Antibody substitutions against a bacterial ArsR family regulator

The starting design is an antibody Fv modelled against a bacterial transcriptional regulator of the ArsR family. All structures and binding outcomes here come from computation, not experiment.

Target: MNQLINLFKAFSDLNRLRVLAALSQHEELCACQITELLAITPASVSRHMNILISAHLVESRKEGRWVYYRLNRQNKQVNELVNWVMREFENDPAATETKERMAEILQYTPESLCQKQRQTSCSHKK

Starting design: VH: QVQLQQPGAELVKPGASVKLSCKASGYTFTESLMNWVKQRPGQGLEWIGNVLTFSGVTNYNEKFKNKATLTVDTSSSTAYMQLSSLTSDDSAFYYCVRRGPHSKFYWGQGTLVTVSA VL: EIVMTQAAPSVPVTPGESVSISCRSSKSLLSSSGINLLNWFLQRPGQSPQLLIYRASNRFSGVPDRFSGSGSETAFTLRTSRVEAEDVGVYYCMQLRELPYTFGSGTKLELK

In silico complex, binder last:
């Protein structure tokens, strides 16, 4: 019961739908690429990603200091639901905008994105 | 409405530097990519480079890599291009160009840079 | 680097005439999602360029319906029917498929 509720709550946000759309088109994305895509604070990105991970829609891996995300494809029934949600989302202008913005972001190396974003975050203004 | 405000002209001496501004309004500055384009009077268009306005990460045309430096100030929604070691070849119009959704391009009015002793 | 070729540097026209402007690329501009990443701009005398056509065939808001774009992959055409005086200027194509982005050399539309 709680897992089903968490699953539907995870879909009920535009930024999370944009993340799912981006991960549906690219096998794996780094946290810096998602941060650039959403153009919100790293804390807000982390909250969205934790909601998606807790709902078993997304999984993460760590490679050194870098965090990567991909869709969780382990549950067949959830995959069918994700596919349906993404198909419906494609009718919304935000889906096309996400696709085009992600294509632009991919023209920058993940290294350059992560280094630049960390320099901004590491300015010690917390 | 999308507006990109650029100063109309800059008169500079050879060997100096100039910093051109492009103040954006009418859209979320951090969610678009800003391009810069050069046009010598009566001639064609050259892409200089672009910047992701959220993070400030840049890509440059190799031709301009040692000439132009692109920066952004998100608090003022302003993009900047600094041109260094100016010569007469740098005398041109310089446009900022927002790349919006669906690759729709929105042009500033351009700044005419004149390099003259 | 993708070379963009506009073979005609100028096209003289009579008002009311239909005209086509060609643009060719050295490499396919078709993205992995089947979108042609080519834009057309008009620069009227004394003005900055303005967008006419995006993604090869889509008219930008406020652009008269006498303008249309067609083509795919490496060959593209901008057409304007019933040319008016305000259509005078230089027409540029631009590829957005890969860095560095590149423009055609321009085609000047001028009244006879």
């Amino acid at each position: 019961m709680n897992q089903l509720i968490n699953l539907f709550k995870a879909f009920s946000d535009l930024n999370r739908l944009r993340v799912l759309a981006a991960l549906s088109q690219h096998e794996e994305l780094c946290a810096c690429q998602i941060t650039e895509l959403l153009a919100i604070t790293p804390a807000s990105v982390s909250r969205h990603m934790n909601i998606l991970i807790s709902a078993h829609l997304v999984e993460s891996r760590k490679e050194g200091r870098w965090v990567y995300y991909r869709l969780n494809r382990q549950n067949k029934q959830v995959n069918e639901l994700v596919n349906w949600v993404m198909r419906e989302f494609e009718n919304d202008p935000a889906a096309t905008e996400t696709k085009e913005r992600m294509a632009e972001i991919l023209q920058y190396t993940p290294e350059s994105l992560c280094q630049k974003q960390r320099q901004t975050s590491c300015s010690h203004k917390k | 409405q999308v507006q990109l405000q650029q100063p109309g002209a800059e008169l500079v001496k050879p060997g100096a530097s100039v910093k051109l501004s492009c103040k954006a309004s009418g859209y979320t500055f951090t969610e678009s990519l800003m391009n810069w384009v050069k046009q010598r009077p009566g001639q064609g268009l050259e892409w200089i480079g672009n910047v992701l306005t959220f993070s400030g990460v840049t890509n440059y045309n190799e031709k301009f890599k040692n000439k132009a430096t692109l920066t952004v100030d998100t608090s003022s929604s302003t993009a900047y291009m600094q041109l260094s070691s100016l010569t007469s070849d740098d005398s041109a119009f310089y446009y900022c160009v927002r790349r919006g959704p669906h690759s729709k391009f929105y042009w500033g009015q351009g700044t005419l840079v004149t390099v003259s002793a | 680097e993708i070379v963009m070729t506009q073979a005609a540097p100028s096209v003289p026209v009579t008002p009311g005439e239909s005209v086509s402007i060609s643009c060719r690329s050295s490499k396919s501009l078709l993205s992995s999602s089947g979108i042609n990443l080519l834009n057309w701009f008009l620069q009227r005398p004394g003005q900055s360029p303005q967008l006419l056509i995006y993604r090869a065939s889509n008219r930008f808001s406020g652009v008269p319906d006498r303008f249309s774009g067609s083509g795919s992959e490496t060959a593209f055409t901008l057409r304007t029917s019933r040319v008016e005086a305000e259509d005078v200027g230089v027409y540029y194509c631009m590829q957005l498929r890969e860095l560095p982005y590149t423009f055609g050399s321009g085609t000047k539309l001028e009244l006879k």

Numbering is sequential along each chain. Antibody residues are labelled heavy or light, and all others belong to the target.

The heavy chain supplies most of the interface. Heavy F54 rests against T35, E36, A39 and I40, where a target helix runs into a loop, and heavy S55 hydrogen-bonds to E36. Heavy L52 and heavy V57 lie against Y108. Along an acidic helix, heavy H102 hydrogen-bonds to E100 and heavy R99 forms a salt bridge with E104. Light R55 pairs with E100, while light L99 and light Y101 meet Q107.

The first trial, heavy E31→R in CDR-H1, is predicted to bind more tightly. The glutamate only grazes L38, A39 and R101. Arginine forms a salt bridge with E97 and hydrogen-bonds to the L38 backbone, which probably outweighs having the positive R18 nearby. Heavy L52 also gains contact with I105. The substitution is kept.

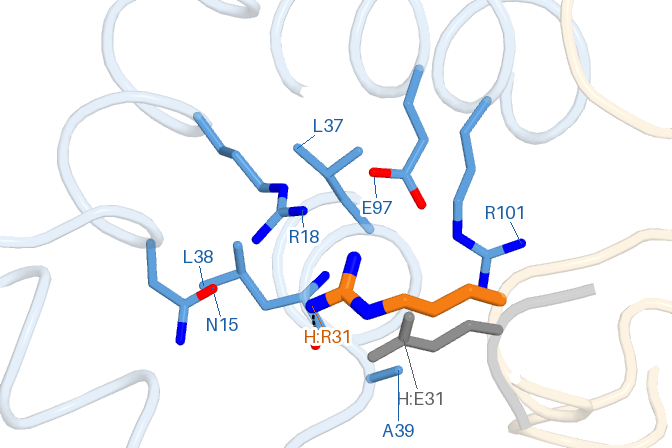
Heavy E31→R near target R18, L38, E97 and R101, with the old side chain gray, the new one orange and target residues blue. Each close-up shows one of several predicted models, with close polar atoms joined by dashes; the text goes by what most predictions agree on, which may be fewer bonds.

With heavy L52→T/R99→G, predicted binding is about level with the best design so far. Threonine in CDR-H2 gives up I105 but hydrogen-bonds to E36. Glycine in CDR-H3 loses the E104 salt bridge, while neighboring heavy G100 gains a backbone hydrogen bond to that residue. Gains and losses may cancel, and neither substitution is kept.

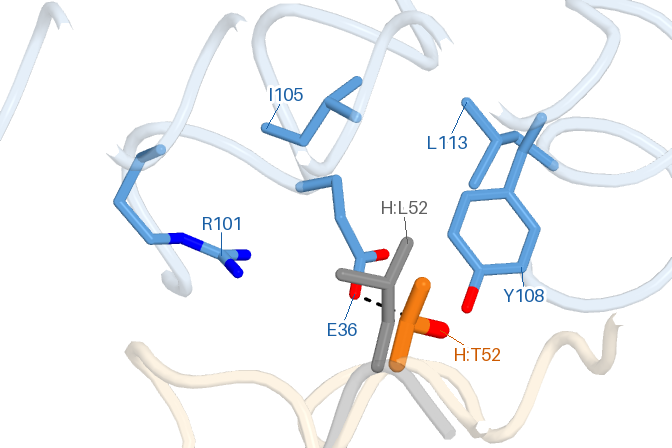
Heavy L52→T among target E36, I105 and Y108.

Heavy P101→Y/H102→K, both in CDR-H3, also leaves the modelled interaction essentially unchanged. Tyrosine lies against T96 and E97, whereas proline only brushes E100. Lysine retains the backbone hydrogen bond to E100 but loses histidine's side-chain bond and its contact with T96. The pair is set aside.

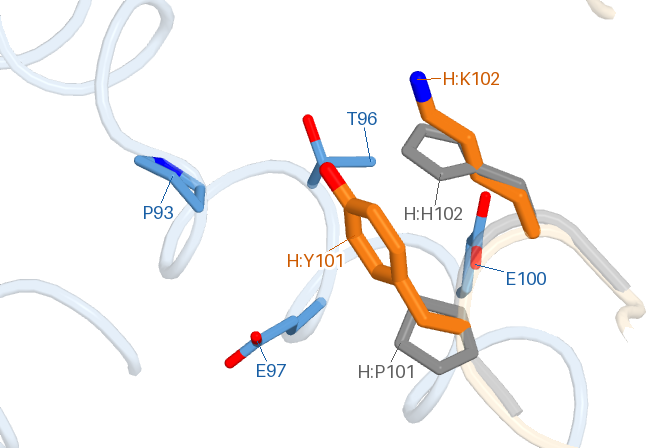
Heavy P101→Y/H102→K beside target T96, E97 and E100.

For heavy T58→S/H102→K, the predicted effect is positive. Serine in CDR-H2, like threonine, hardly reaches Y108, and lysine retains only the backbone hydrogen bond to E100. These contacts do not explain the gain, although a positive charge may suit this acidic helix. Both substitutions carry forward.

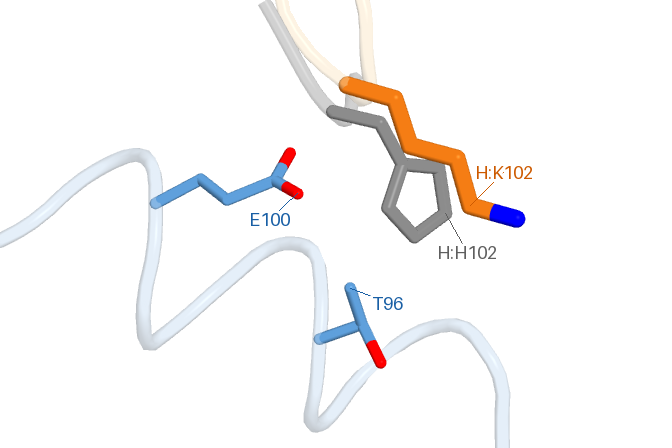
Heavy H102→K next to target T96 and E100.

Heavy V57→I makes no appreciable difference to predicted binding. The slightly larger CDR-H2 side chain touches the same Y108, S112, L113 and K116. Elsewhere, hydrogen bonds to the L37 backbone and Q107 are respectively gained and lost, and those to Y108 rearrange. The best design so far stands.

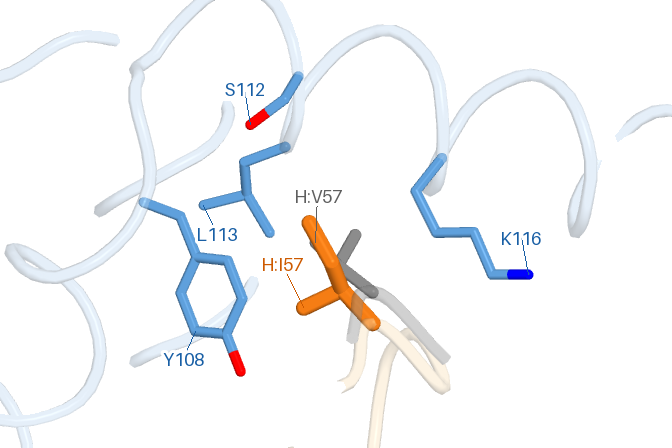
Heavy V57→I against target Y108, S112, L113 and K116.

Combining heavy V57→I/P101→V with light S33→N is expected to help. Isoleucine again keeps valine's partners, heavy V101 now sits against T96 and E97, and light N33 in CDR-L1 stays as marginal to K99 as serine is. Heavy R31 adds hydrogen bonds to the L37 backbone and, through its own backbone, to R101. Since isoleucine alone is neutral, the gain seems to need one or both of its companions. All three are kept.

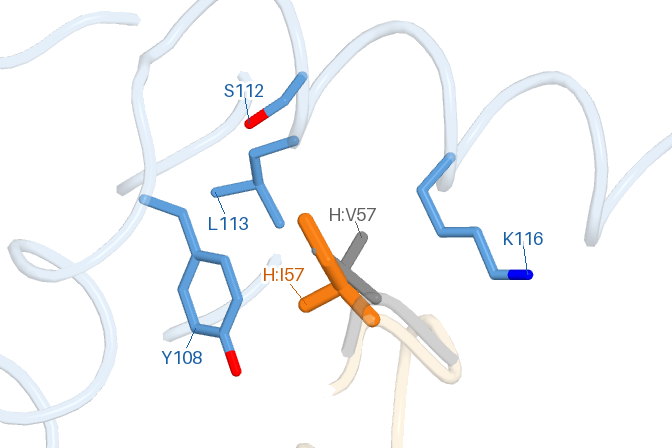
Heavy V57→I with target Y108, S112, L113 and K116 around it.

Heavy L33→I/L52→K is much less likely to bind, by the model. The variant cannot be placed reliably, so its contacts are unknown. In the best design so far, heavy L33 in CDR-H1 leans on E104, and heavy L52 nestles among E36, I105 and Y108. Burying a lysine there could be costly, as could altering the branching at heavy 33. The pair is dropped.

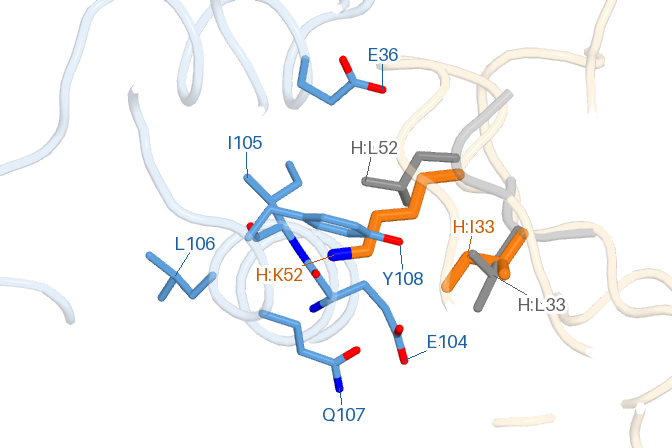
Heavy L33→I/L52→K laid onto the earlier design's pose, near target E36, E104, I105 and Y108.

The modelled interaction gets far weaker with heavy S32→E/F54→L/N59→L. Leucine at heavy 54 still meets T35 and E36 but misses A39 and I40, which the ring covers. Heavy L59 in CDR-H2 touches Q107 and Y108 without asparagine's hydrogen bonds, and heavy E32 in CDR-H1, like serine, only skims R101. Lost packing and polar contacts are plausible causes, though their shares cannot be separated. None is kept.

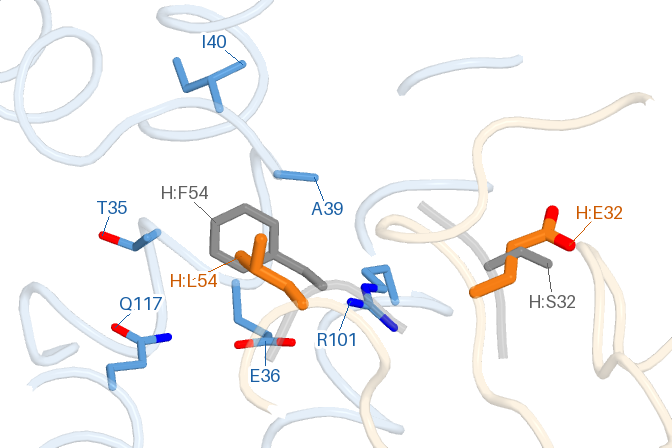
Heavy S32→E/F54→L with target T35, E36, A39, I40 and R101.

Light L37→M/L99→P is predicted to bind more tightly. Light 37 in CDR-L1 has no lasting target contact in either form, and proline in CDR-L3 touches Q107 less than leucine does. Heavy N59 also loses some contact with Y108. The contacts offer no explanation, though proline might stiffen its loop in a useful shape. Both substitutions carry forward.

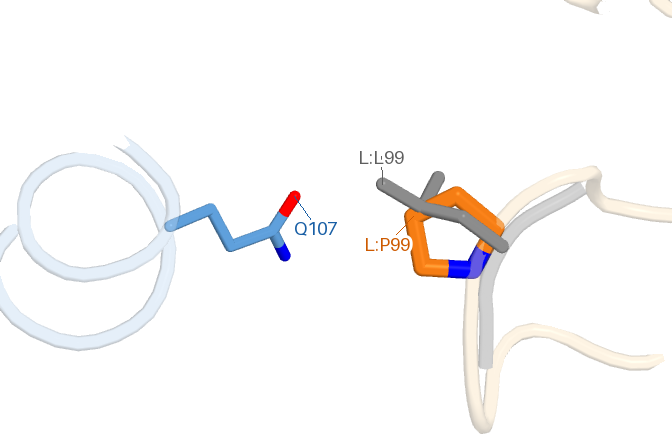
Light L99→P beside target Q107.

Heavy F54→R/S55→Y/I57→W is expected to hurt severely. The model finds no dependable placement for it. Together the substitutions put a charge where phenylalanine covers A39 and I40, replace the small serine bonded to E36, and introduce a bulky ring beside Y108 and L113. CDR-H2 may no longer fit, and the variant is discarded.

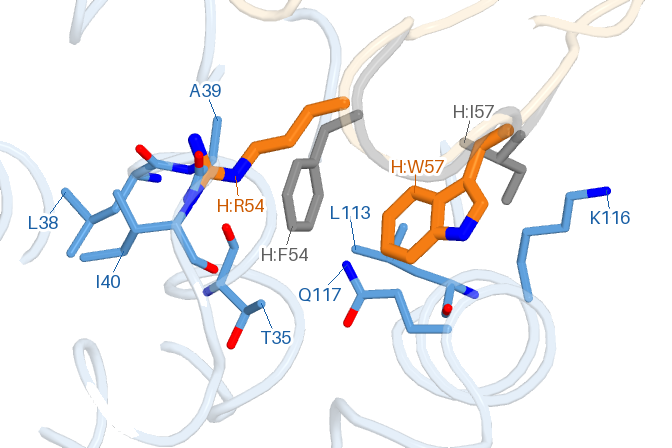
Heavy F54→R/I57→W laid onto the earlier design's pose, near target T35, A39, I40, L113 and K116.

For heavy I57→Y/K102→E, the predicted effect is strongly negative. Again the pose is too uncertain to yield contacts. Tyrosine could crowd the site isoleucine occupies between Y108 and K116, and glutamate would bring a negative charge toward E100. Either could be responsible, and neither is kept.

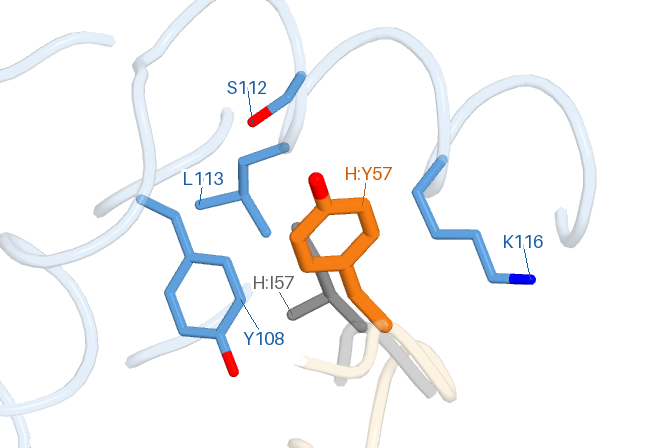
Heavy I57→Y near target Y108, S112, L113 and K116.

Heavy I57→L/R99→E is predicted to bind far more weakly. Leucine keeps all of isoleucine's partners, but glutamate turns the E104 salt bridge into a meeting of like charges. Glycine at heavy 99 is tolerated in an earlier pair, so repulsion is a likelier cause than the missing bridge, although leucine may contribute. The best design so far remains.

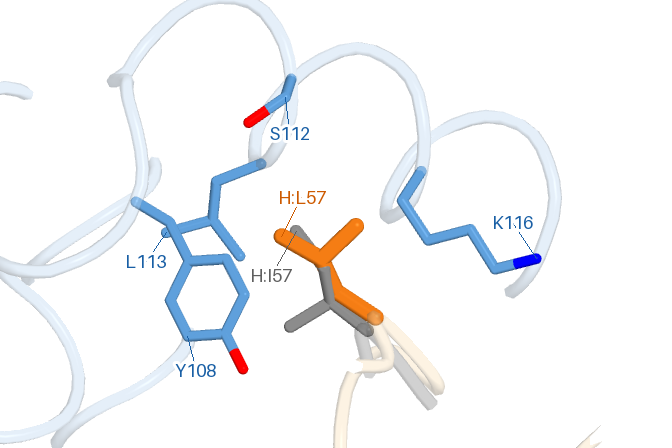
Heavy I57→L against target Y108, S112, L113 and K116.

With heavy T30→Y/L33→R in CDR-H1, the modelled interaction gets much weaker. Tyrosine settles against A39, and the new arginine forms a salt bridge with E104. However, heavy R99 loses its own bridge to E104, heavy R31 its bond to L37, and heavy L52 its contact with I105. The new salt bridge seems merely to replace the old one while the surrounding fit suffers. The pair is not kept.

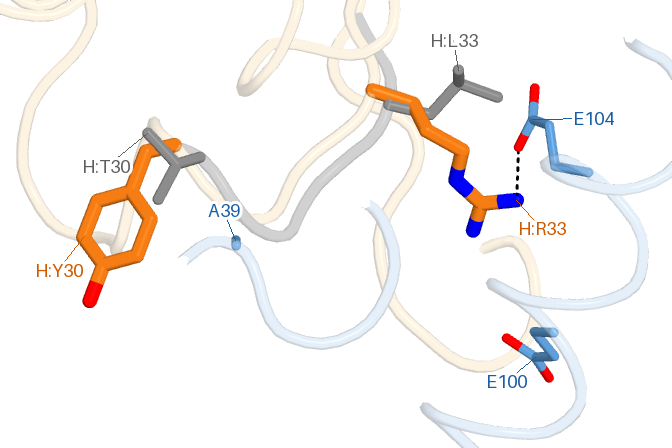
Heavy T30→Y/L33→R near target A39, E100 and E104.

Heavy R31→E/I57→V/S58→T, which restores three starting residues, is far less likely to bind, by the model. Valine and threonine have the same partners as the residues they replace. Glutamate gives up the E97 salt bridge and the hydrogen bonds to L37, L38 and R101. Given the first trial, losing arginine is probably a major cause. The reversions are dropped.

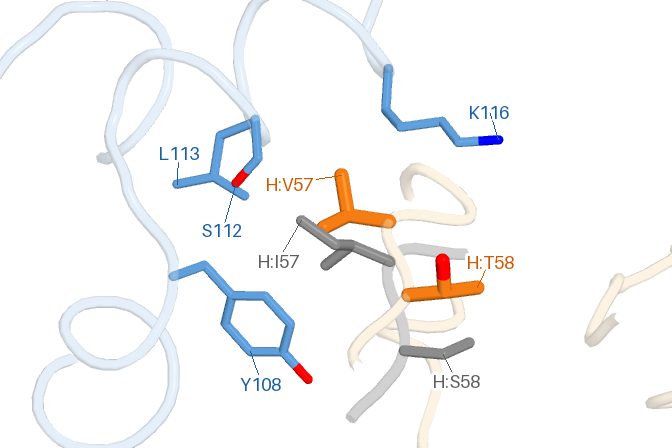
Heavy I57→V/S58→T beside target Y108, S112, L113 and K116.

Heavy I57→V with light P99→A is expected to hurt. Valine keeps isoleucine's partners, alanine loses proline's faint contact with Q107, and heavy R31 loses its backbone bond to R101. These modest changes do not clearly explain the result, and neither substitution is kept.

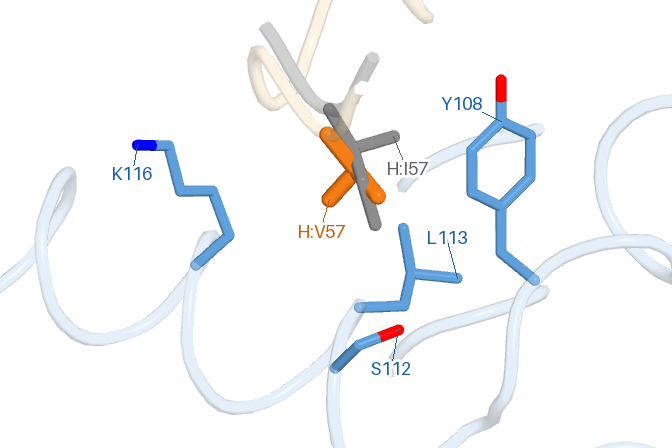
Heavy I57→V among target Y108, S112, L113 and K116.

The best design overall carries heavy E31→R/V57→I/T58→S/P101→V/H102→K and light S33→N/L37→M/L99→P. It is predicted to bind far more tightly than the start, with a confidently modelled interface.

Final design: VH: QVQLQQPGAELVKPGASVKLSCKASGYTFTRSLMNWVKQRPGQGLEWIGNVLTFSGISNYNEKFKNKATLTVDTSSSTAYMQLSSLTSDDSAFYYCVRRGVKSKFYWGQGTLVTVSA VL: EIVMTQAAPSVPVTPGESVSISCRSSKSLLSSNGINMLNWFLQRPGQSPQLLIYRASNRFSGVPDRFSGSGSETAFTLRTSRVEAEDVGVYYCMQLREPPYTFGSGTKLELK

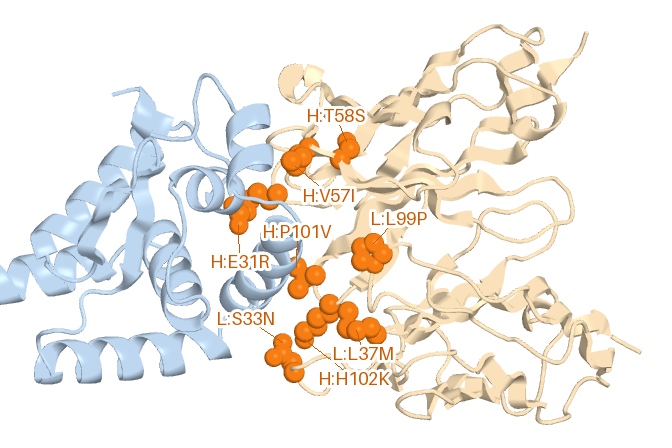
The final complex, with the target pale blue, the antibody pale orange and side chains that differ from the start as orange spheres.

Against this target, the predictions favor positive side chains facing the acidic helix: arginine at heavy 31 for E97 and the nearby L37 and L38 backbone, arginine at heavy 99 for E104, and lysine at heavy 102 near E100. Only heavy R31 improves the prediction as a lone substitution. The other half of the interface favors close packing, with phenylalanine at heavy 54 over A39 and I40, and leucine at heavy 52 and isoleucine at heavy 57 against Y108. Heavy S55 and heavy N59 supply hydrogen bonds, while heavy L33 and heavy V101 rest on the acidic helix. Light P99 and light M37 are favored together, for unclear reasons.

The predictions disfavor glutamate at heavy 31, 99 or 102, positive charge at heavy 33, 52 or 54, and large rings at heavy 55 or 57. Most of these warnings come from combined substitutions, so they are less certain for any single position.